# A minibinder and an AB hydrolase, one side chain at a time

The starting design is a 90-residue minibinder that lays two helices against an AB hydrolase-1 domain-containing protein from Actinomycetota. Its structures are predicted, and every change in binding comes from a computational assessment of them rather than from measurement.

Target sequence: MDAQQITIPTPDGGSLATTRRPGGGPAVVLLHAGVADRRAWEGVALDLRADHDLDLVAYDRRGFGDSPAAAPDSTFTHVDDLITVLDALDIREAVLVGNSRGGALAFDTALLHPERVSRVVVIGSAVSGMTDDDTPFDWQPDAASEPLIAASDDPEASVDDRIDALAHLWLDGPTAPAERVAGSARDLFGAMNRRIIELGAPGGAGGGDVDAWSRLGEVTVPVLCAWGDLDLPCDLPFLVETARRVGQGPGRVLPGVAHLPGLERPELVAGLIREVLERQAR

Starting binder sequence: MIKFKFSDDDVEELLEKIEEEKEELLEYLKENEDNIDEDDIEQLEQMFDSALKYLKQNKDSPDIFRDYLFYFALIIKYVIDNIEEKKEKE

Computed backbone of the complex, before any changes:
């Protein structure tokens, strides 16, 4: 059976909706962006399965997709949830592939549980503790991004209008024409974000006290940082700075794609995963 | 952070200087190839070309142009710092 749907219980009574494509090779855990859920990885997983026998896992974090939101007073962490997934699936060590906030989770996990992480790929990554205080630049939304952020948060706008603004901002890229990405990728983006809006604000999740921003050079396993060049212009300097702090090369620009390269051009992301699998573990 | 307001002529002149800086950066990379991985050179060239493309496409949008200018400048800073750091360790 190629794909399995699994509901993984958490110790605090929550659950994590999980898709696993079992294989005899290395385990690869795919960690979705904050405007996505585990379905955003389907294209990447299918590309990798065509010529690799990997053990592929994607799960919905709490408050996304088919995973219930945590209670408002919950003290869970996304790292503890990821470890729960690894333990439940009997995975001792995994490649972590993170998009955006999923990248922050990958870095935090590599720092807190280095014995559980063999390699890291991050795409358009967030980083816990990220700040412009120690950089030569200041984060401010640019003229293309700012109105889309406002439209996506507008409580008087219809859900469809908010999703269109989110899609222009994150899927198309704010400097690219609206609807640059069409077809099934766009339909899925809309479905995932309608679900996020329906579920509301997730509970008080933490990456905890990690502050990976000051500790990226402590990640000793192979790390590959990549980003789409149509990602938010105000974020691009931070993506370069992340690769610099990791110290394993300048990173990888993915031309003509935005914040969700795995969704719009899954072959590009699958290529990054293949590349990191061939790097020396030391 | 200073927000700049550029005239059309100022932006075109800056883009011309950035094109010249690209050639100088490529020469710098070649002169220092012993201190940087060849695969990293290709990635840096691609990052540089990408940043320049979007600078040109956004020349009429000062805020966006500024952000791509910072992106471009940070790529250069990374290259120089990485090469100079490696020289000091040798």
């Amino acid at each position: 059976m190629d794909a399995q749907q699994i509901t993984i219980p958490t110790p605090d009574g929550g659950s994590l909706a999980t898709t696993r494509r079992p294989g005899g090779g290395p385990a690869v855990v795919l960690l979705h962006a904050g405007v996505a859920d585990r379905r955003a990885w389907e294209g990447v997983a299918l590309d990798l399965r065509a010529d690799h026998d990997l053990d592929l896992v994607a799960y919905d974090r709490r408050g996304f997709g088919d995973s219930p939101a945590a209670a408002p007073d919950s003290t869970f962490t996304h790292v503890d949830d990821l470890i729960t997934v690894l333990d439940a699936l009997d995975i001792r060590e995994a490649v972590l592939v993170g998009n955006s906030r999923g990248g922050a989770l990958a870095f935090d996990t590599a720092l807190l549980h280095p014995e559980r992480v063999s390699r890291v790929v991050v795409i358009g990554s967030a980083v816990s503790g990220m700040t412009d205080d120690d950089t030569p630049f200041d984060w401010q939304p640019d003229a293309a991004s700012e109105p889309l952020i406002a439209a996506s948060d507008d409580p008087e706008a219809s859900v469809d209008d908010r999703i269109d603004a989110l899609a222009h901002l994150w899927l198309d890229g704010p400097t690219a024409p609206a609807e640059r990405v069409a077809g099934s990728a766009r339909d899925l983006f809309g479905a995932m974000n309608r679900r996020i809006i329906e579920l509301g604000a997730p509970g008080g999740a933490g990456g905890g006290d990690v502050d990976a921003w000051s500790r990226l050079g402590e990640v000793t396993v192979p790390v590959l940082c990549a980003w789409g060049d149509l990602d938010l212009p105000c974020d691009l300097p931070f993506l370069v700075e992340t690769a610099r702090r990791v110290g394993q090369g300048p990173g990888r620009v993915l031309p003509g794609v935005a914040h969700l390269p795995g969704l719009e051009r899954p072959e590009l992301v699958a290529g990054l995963i293949r590349e990191v699998l061939e790097r020396q573990a030391r | 952070m200073i927000k700049f307001k550029f005239s059309d002529d100022d932006v075109e002149e800056l883009l011309e200087k950035i094109e010249e800086e690209k050639e100088e950066l490529l020469e710098y990379l070649k002169e220092n190839e012993d201190n940087i991985d060849e695969d990293d050179i290709e990635q840096l060239e691609q990052m540089f070309d990408s940043a320049l493309k979007y600078l040109k496409q956004n020349k009429d949008s000062p805020d966006i142009f500024r952000d791509y200018l910072f992106y471009f400048a940070l790529i250069i800073k990374y290259v120089i710092d990485n090469i100079e750091e490696k020289k000091e360790k040798e």

The binder's helix 2 runs along target strands and loops, from Pro250 and Arg252 past Trp227 to Asp229. Its helix 3 covers a largely nonpolar target helix face formed by Pro233, Leu236, Pro237 and Val240. Each variant is built from the running best and compared with it.

## Helix 3 and the target's helical face

The first variant mutates binder Leu74 to Tyr and Ile75 to Tyr. Leu74 rests against target Phe137, Pro237, Val240 and Glu241, while Ile75 only grazes Val240. Predicted affinity is far lower, and the binder can no longer be placed reliably. Two aromatic rings may crowd this spot, though neither mutation is tested alone.

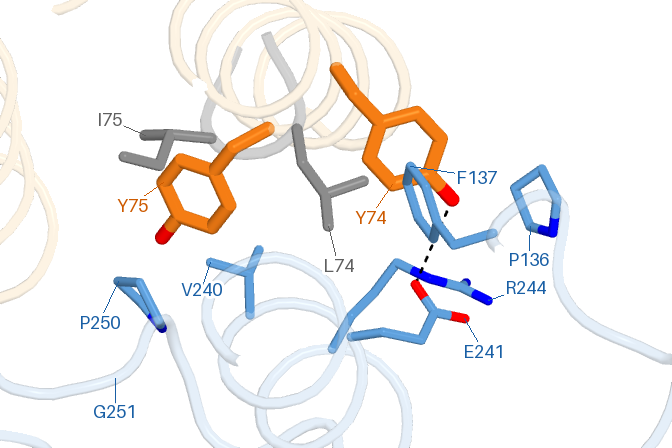
Binder Leu74 to Tyr and Ile75 to Tyr, with old side chains gray, new ones orange, and target residues including Phe137, Val240 and Glu241 blue. Throughout, dashed lines are the polar contacts of just the one model drawn; the discussion ignores those that don't recur across predictions.

The next variant pairs Asp67 to Val with Ile75 to Phe. Binder Asp67 touches target Pro233 and lies near the similarly charged Asp142, and Ile75 has its slight contact with Val240. The result is a much lower predicted affinity. Val67 meets target Pro233 and Pro237, and Phe75 reaches Val240 and Pro250, but binder Leu44, Met47 and Leu74 lose their respective contacts with Pro250, Trp227 and Phe137. A ring at position 75 may displace its neighbours, which would fit both variants, although Val67 could also be responsible.

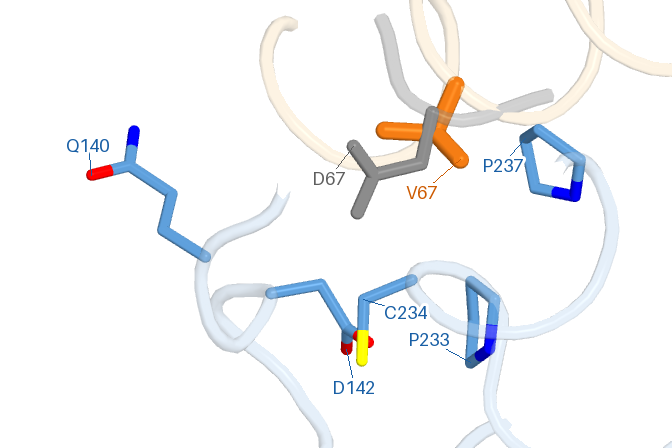
Binder Asp67 to Val, beside target Asp142, Pro233 and Pro237.

Binder Tyr71 hydrogen-bonds to target Trp227 and lies against Leu236 and Val240. With Tyr71 to His, predicted affinity drops steeply, and no dependable binding arrangement emerges. The shorter, more polar histidine probably cannot both reach the tryptophan and cover the nonpolar surface.

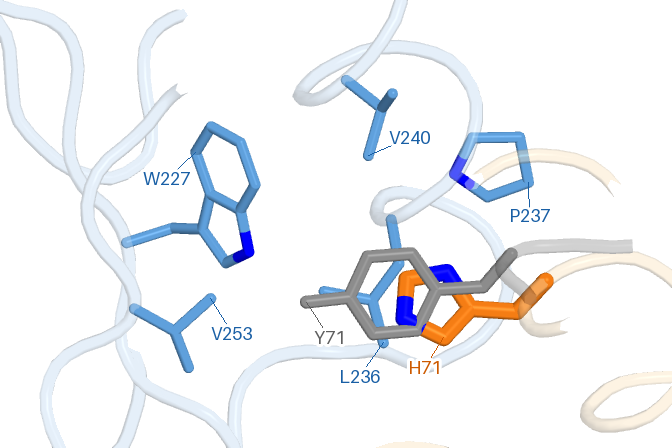
Binder Tyr71 to His, with target Trp227, Leu236 and Val240.

One turn away, Tyr68 to Ile replaces a binder ring that sits on target Pro233 and Leu236. This variant is predicted to bind far more weakly, and its position on the target is uncertain. A short, branched side chain may be a poor substitute for tyrosine's flat ring and polar tip.

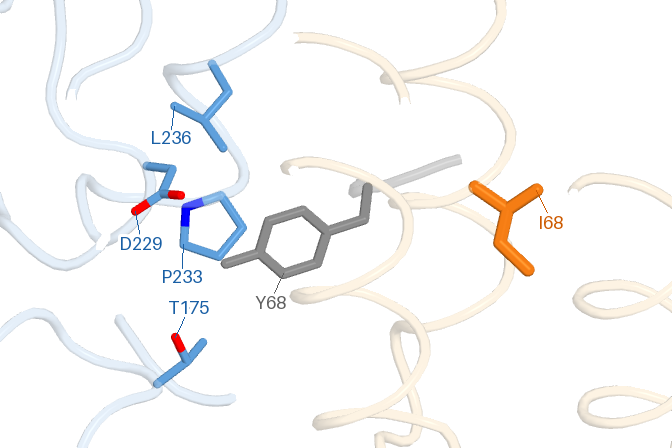
Binder Tyr68 to Ile, laid onto the earlier design's pose near target Thr175, Pro233 and Leu236.

Tyr68 to Phe keeps the ring that meets target Pro233 and Leu236 and removes only the hydroxyl. Predicted affinity is again far lower, with no reliable complex. The hydroxyl therefore seems to matter, although the starting contacts show no hydrogen bond to explain why.

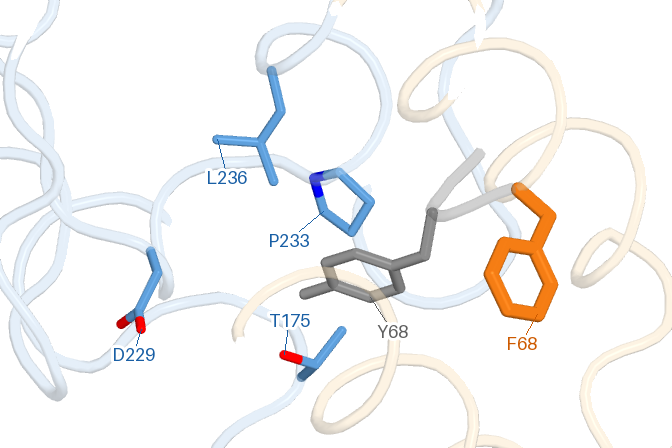
Binder Tyr68 to Phe, overlaid on the earlier design's pose with target Thr175, Asp229, Pro233 and Leu236.

## Helix 2 beside target Pro250 and Arg252

Still on the starting design, Gln43 to Asp changes a binder residue that touches and hydrogen-bonds to target Arg252. Predicted affinity is higher, and this variant becomes the running best. Asp43 forms a salt bridge with Arg252, and binder Tyr71 gains packing against target Trp227. Pairing a short acidic side chain with the positive arginine plausibly helps.

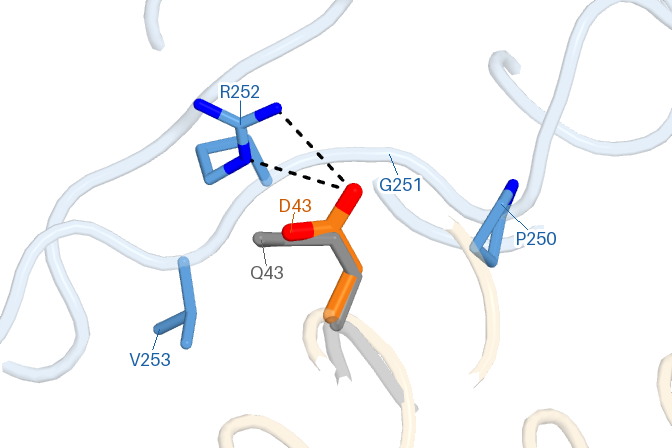
Binder Gln43 to Asp, next to target Pro250, Arg252 and Val253.

With Asp43 carried forward, Leu44 to Gln alters the neighbouring binder residue, which leans on target Pro250. A large fall in predicted affinity follows, and the binder has no well-defined placement. The proline ring is nonpolar, so an amide is likely a poorer partner for it than leucine.

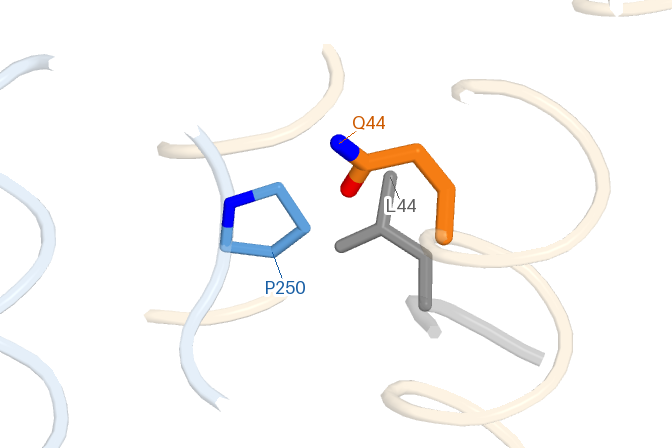
Binder Leu44 to Gln, beside target Pro250.

## The middle and start of helix 3

Tyr71 to Ile puts a purely nonpolar side chain where the binder's tyrosine hydrogen-bonds to target Trp227 and contacts Trp227, Leu236 and Val240. Predicted affinity is much lower, and the complex cannot be modelled with confidence. Together with the histidine variant, this suggests that the site needs tyrosine's combination of reach, nonpolar surface and hydrogen bonding.

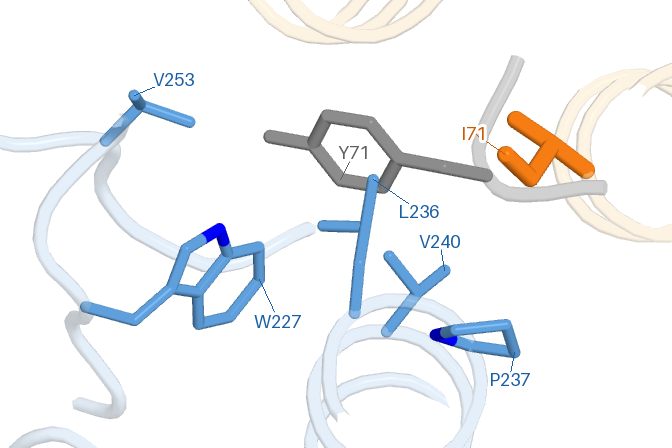
Binder Tyr71 to Ile, among target Trp227, Leu236, Pro237 and Val240.

Tyr68 to Phe comes up again, now in the binder carrying Asp43, where the tyrosine still lies on target Pro233 and Leu236. As before, predicted affinity falls sharply and the placement is unreliable. The salt bridge on helix 2 apparently cannot make up for the missing hydroxyl.

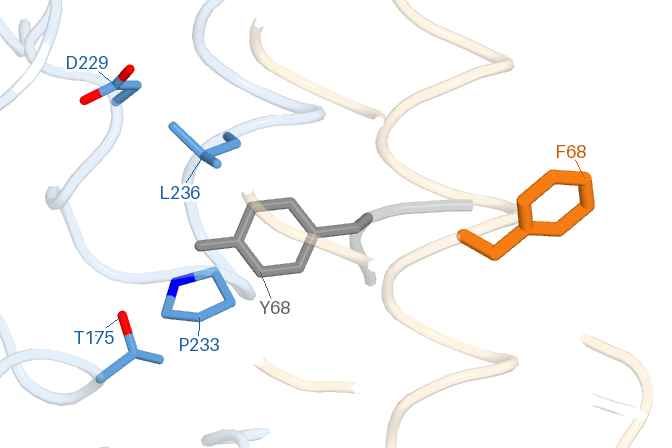
Binder Tyr68 to Phe, superimposed on the earlier design's pose beside target Thr175, Pro233 and Leu236.

Arg66 to Tyr changes a binder residue with no consistent contact with the target. Predicted affinity is essentially unchanged, and the mutation is not kept. Tyrosine finds no lasting partner either, which probably explains the tolerance for such different chemistry.

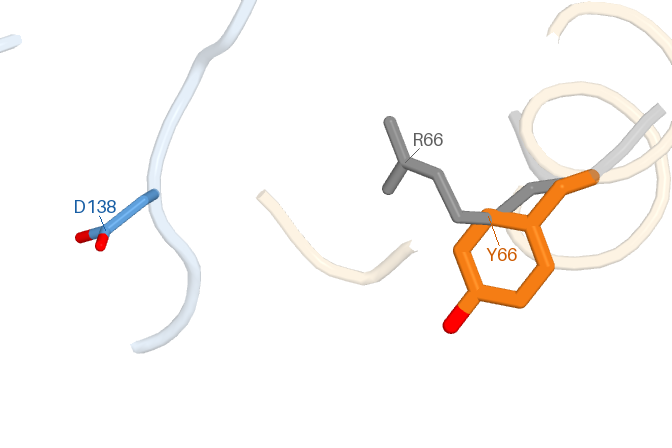
Binder Arg66 to Tyr, with target Asp138.

## Along helix 2 and around the rim

Another variant combines Met1 to Asn with Asp43 to Gln, restoring the original residue at 43. In the running best, Met1 touches target Asp138 and Gln140, and Asp43 pairs with Arg252. Predicted affinity stays about level, so the running best stands. Asn1 makes no stable contact, while Gln43 touches Arg252 without a salt bridge. The earlier gain from Asp43 would suggest a loss here. Asn1 might offset it, but the contacts do not show how.

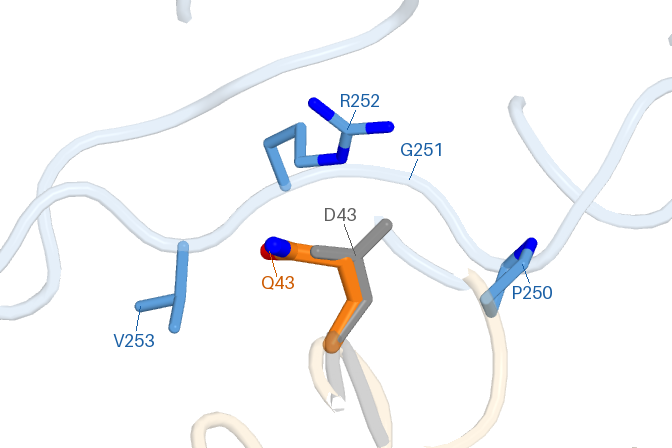
Binder Asp43 to Gln, near target Pro250, Arg252 and Val253.

Leu44 to Ser and Ile64 to Asp arrive together. Binder Leu44 covers target Pro250, and Ile64 nestles among Ala144, Thr175 and Pro233. The pair gives a far lower predicted affinity and no trustworthy arrangement. Both mutations remove nonpolar contact surface, and Asp64 adds negative charge in the region of target Asp142, so either could account for the loss.

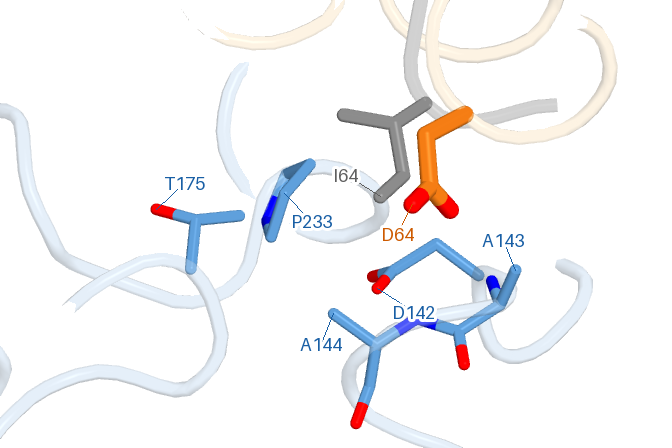
Binder Ile64 to Asp, laid onto the earlier design's pose with target Asp142, Ala144, Thr175 and Pro233.

The next mutations are Ser50 to Val and Asp63 to Ala. Binder Ser50 hydrogen-bonds to target Asp229 and touches Val253, whereas Asp63 only brushes Ala143. Predicted affinity is much lower. Val50 contacts Asp229 and Val253, Ala63 remains marginal, and binder Gln46, Ile64 and Asp67 lose contacts with target Val253, Thr175 and Pro233, respectively. Replacing a hydroxyl with a nonpolar group beside a carboxylate is a likely cost, though it is not isolated here.

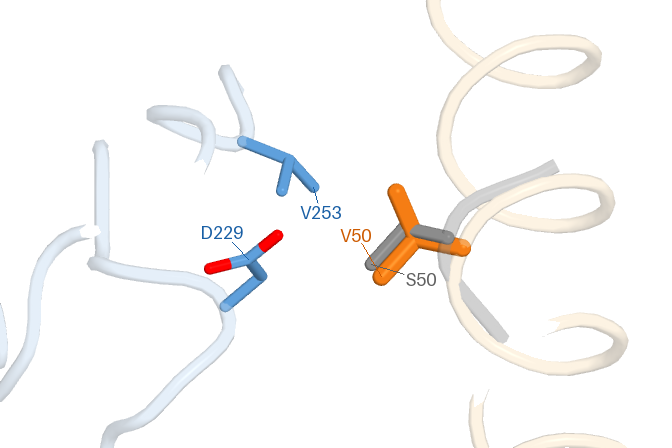
Binder Ser50 to Val, with target Asp229 and Val253.

Asp43 to Glu lengthens the binder's salt-bridge partner for target Arg252 by one carbon. Predicted affinity comes out far lower. The bridge survives, but Glu43 now approaches the negatively charged target Glu275, and binder Gln46 and Ser50 lose touch with Val253. Glutamine is similarly long but neutral and is tolerated, so the trouble probably lies in carrying a negative charge too far out.

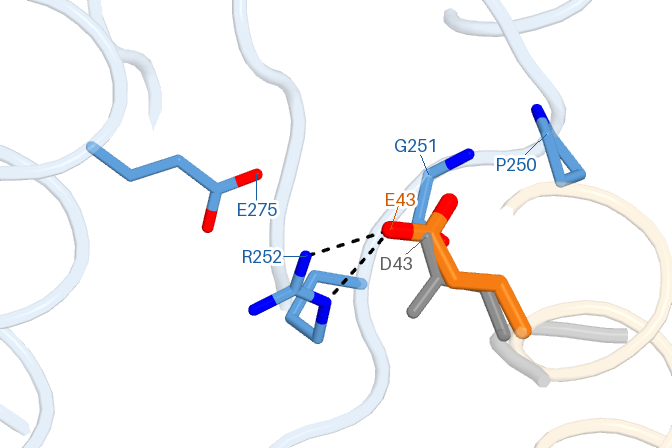
Binder Asp43 to Glu, with target Arg252 and Glu275.

Tyr54 to His and Leu74 to Ala shrink a side chain on each helix. Binder Tyr54 hydrogen-bonds to target Asp229 and rests on Asp229 and Leu230, while Leu74 contacts Phe137, Pro237 and Val240. Predicted affinity is higher, and both mutations are kept. His54 hydrogen-bonds to the backbone of Asp229, and Ala74 still meets Pro237 and Val240.

Elsewhere, binder Tyr68 gains a hydrogen bond to target Thr175, and Asp67 gains one to the backbone of Ala143, while Ser50 loses its bond to Asp229. The smaller side chains may let the helices settle differently, but neither mutation can be credited alone.

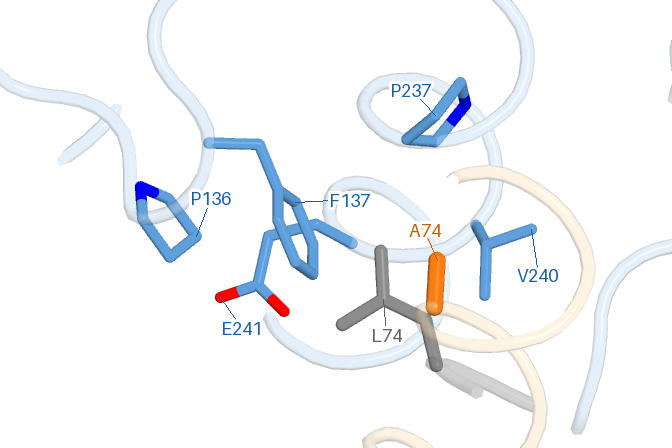
Binder Leu74 to Ala, beside target Phe137, Pro237 and Val240.

## The whole interface

The best design overall carries Gln43 to Asp, Tyr54 to His and Leu74 to Ala. Its predicted affinity is far higher than that of the starting design, and its interface is modelled with confidence.

Final binder sequence: MIKFKFSDDDVEELLEKIEEEKEELLEYLKENEDNIDEDDIEDLEQMFDSALKHLKQNKDSPDIFRDYLFYFAAIIKYVIDNIEEKKEKE

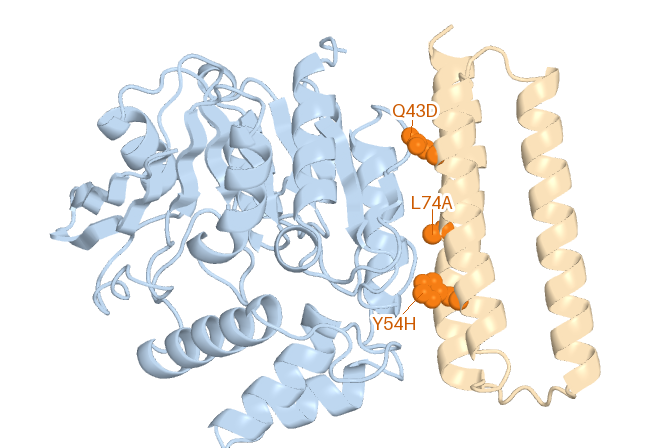
The final complex, with the target pale blue, the binder pale orange, and the side chains that differ from the start as orange spheres.

Against this target, the predictions favor tyrosines at binder positions 68 and 71. Their rings cover the nonpolar helix face around target Leu236, and their hydroxyls can reach Thr175 and Trp227. Around them, the favored design keeps nonpolar Leu44, Met47 and Ile64 against target Pro250, Trp227 and Ala144, respectively, with Tyr78 also on Pro250. Met47 and Tyr78 are never varied, so their value is inferred from contacts alone.

At the polar edges, the predictions lean toward a short acid at position 43 facing target Arg252 and hydrogen-bonding side chains near target Asp229, with His54 favored in combination with a small Ala74. Binder Lys77 forms a salt bridge with target Glu241, as do Asp81 and Glu85 with Arg244, though none is tested by mutation.

The predictions argue against replacing either central tyrosine, making position 44 polar, or extending the acid at 43. Paired mutations also cast doubt on aromatic bulk at 74 and 75, an acid at 64 and valine at 50.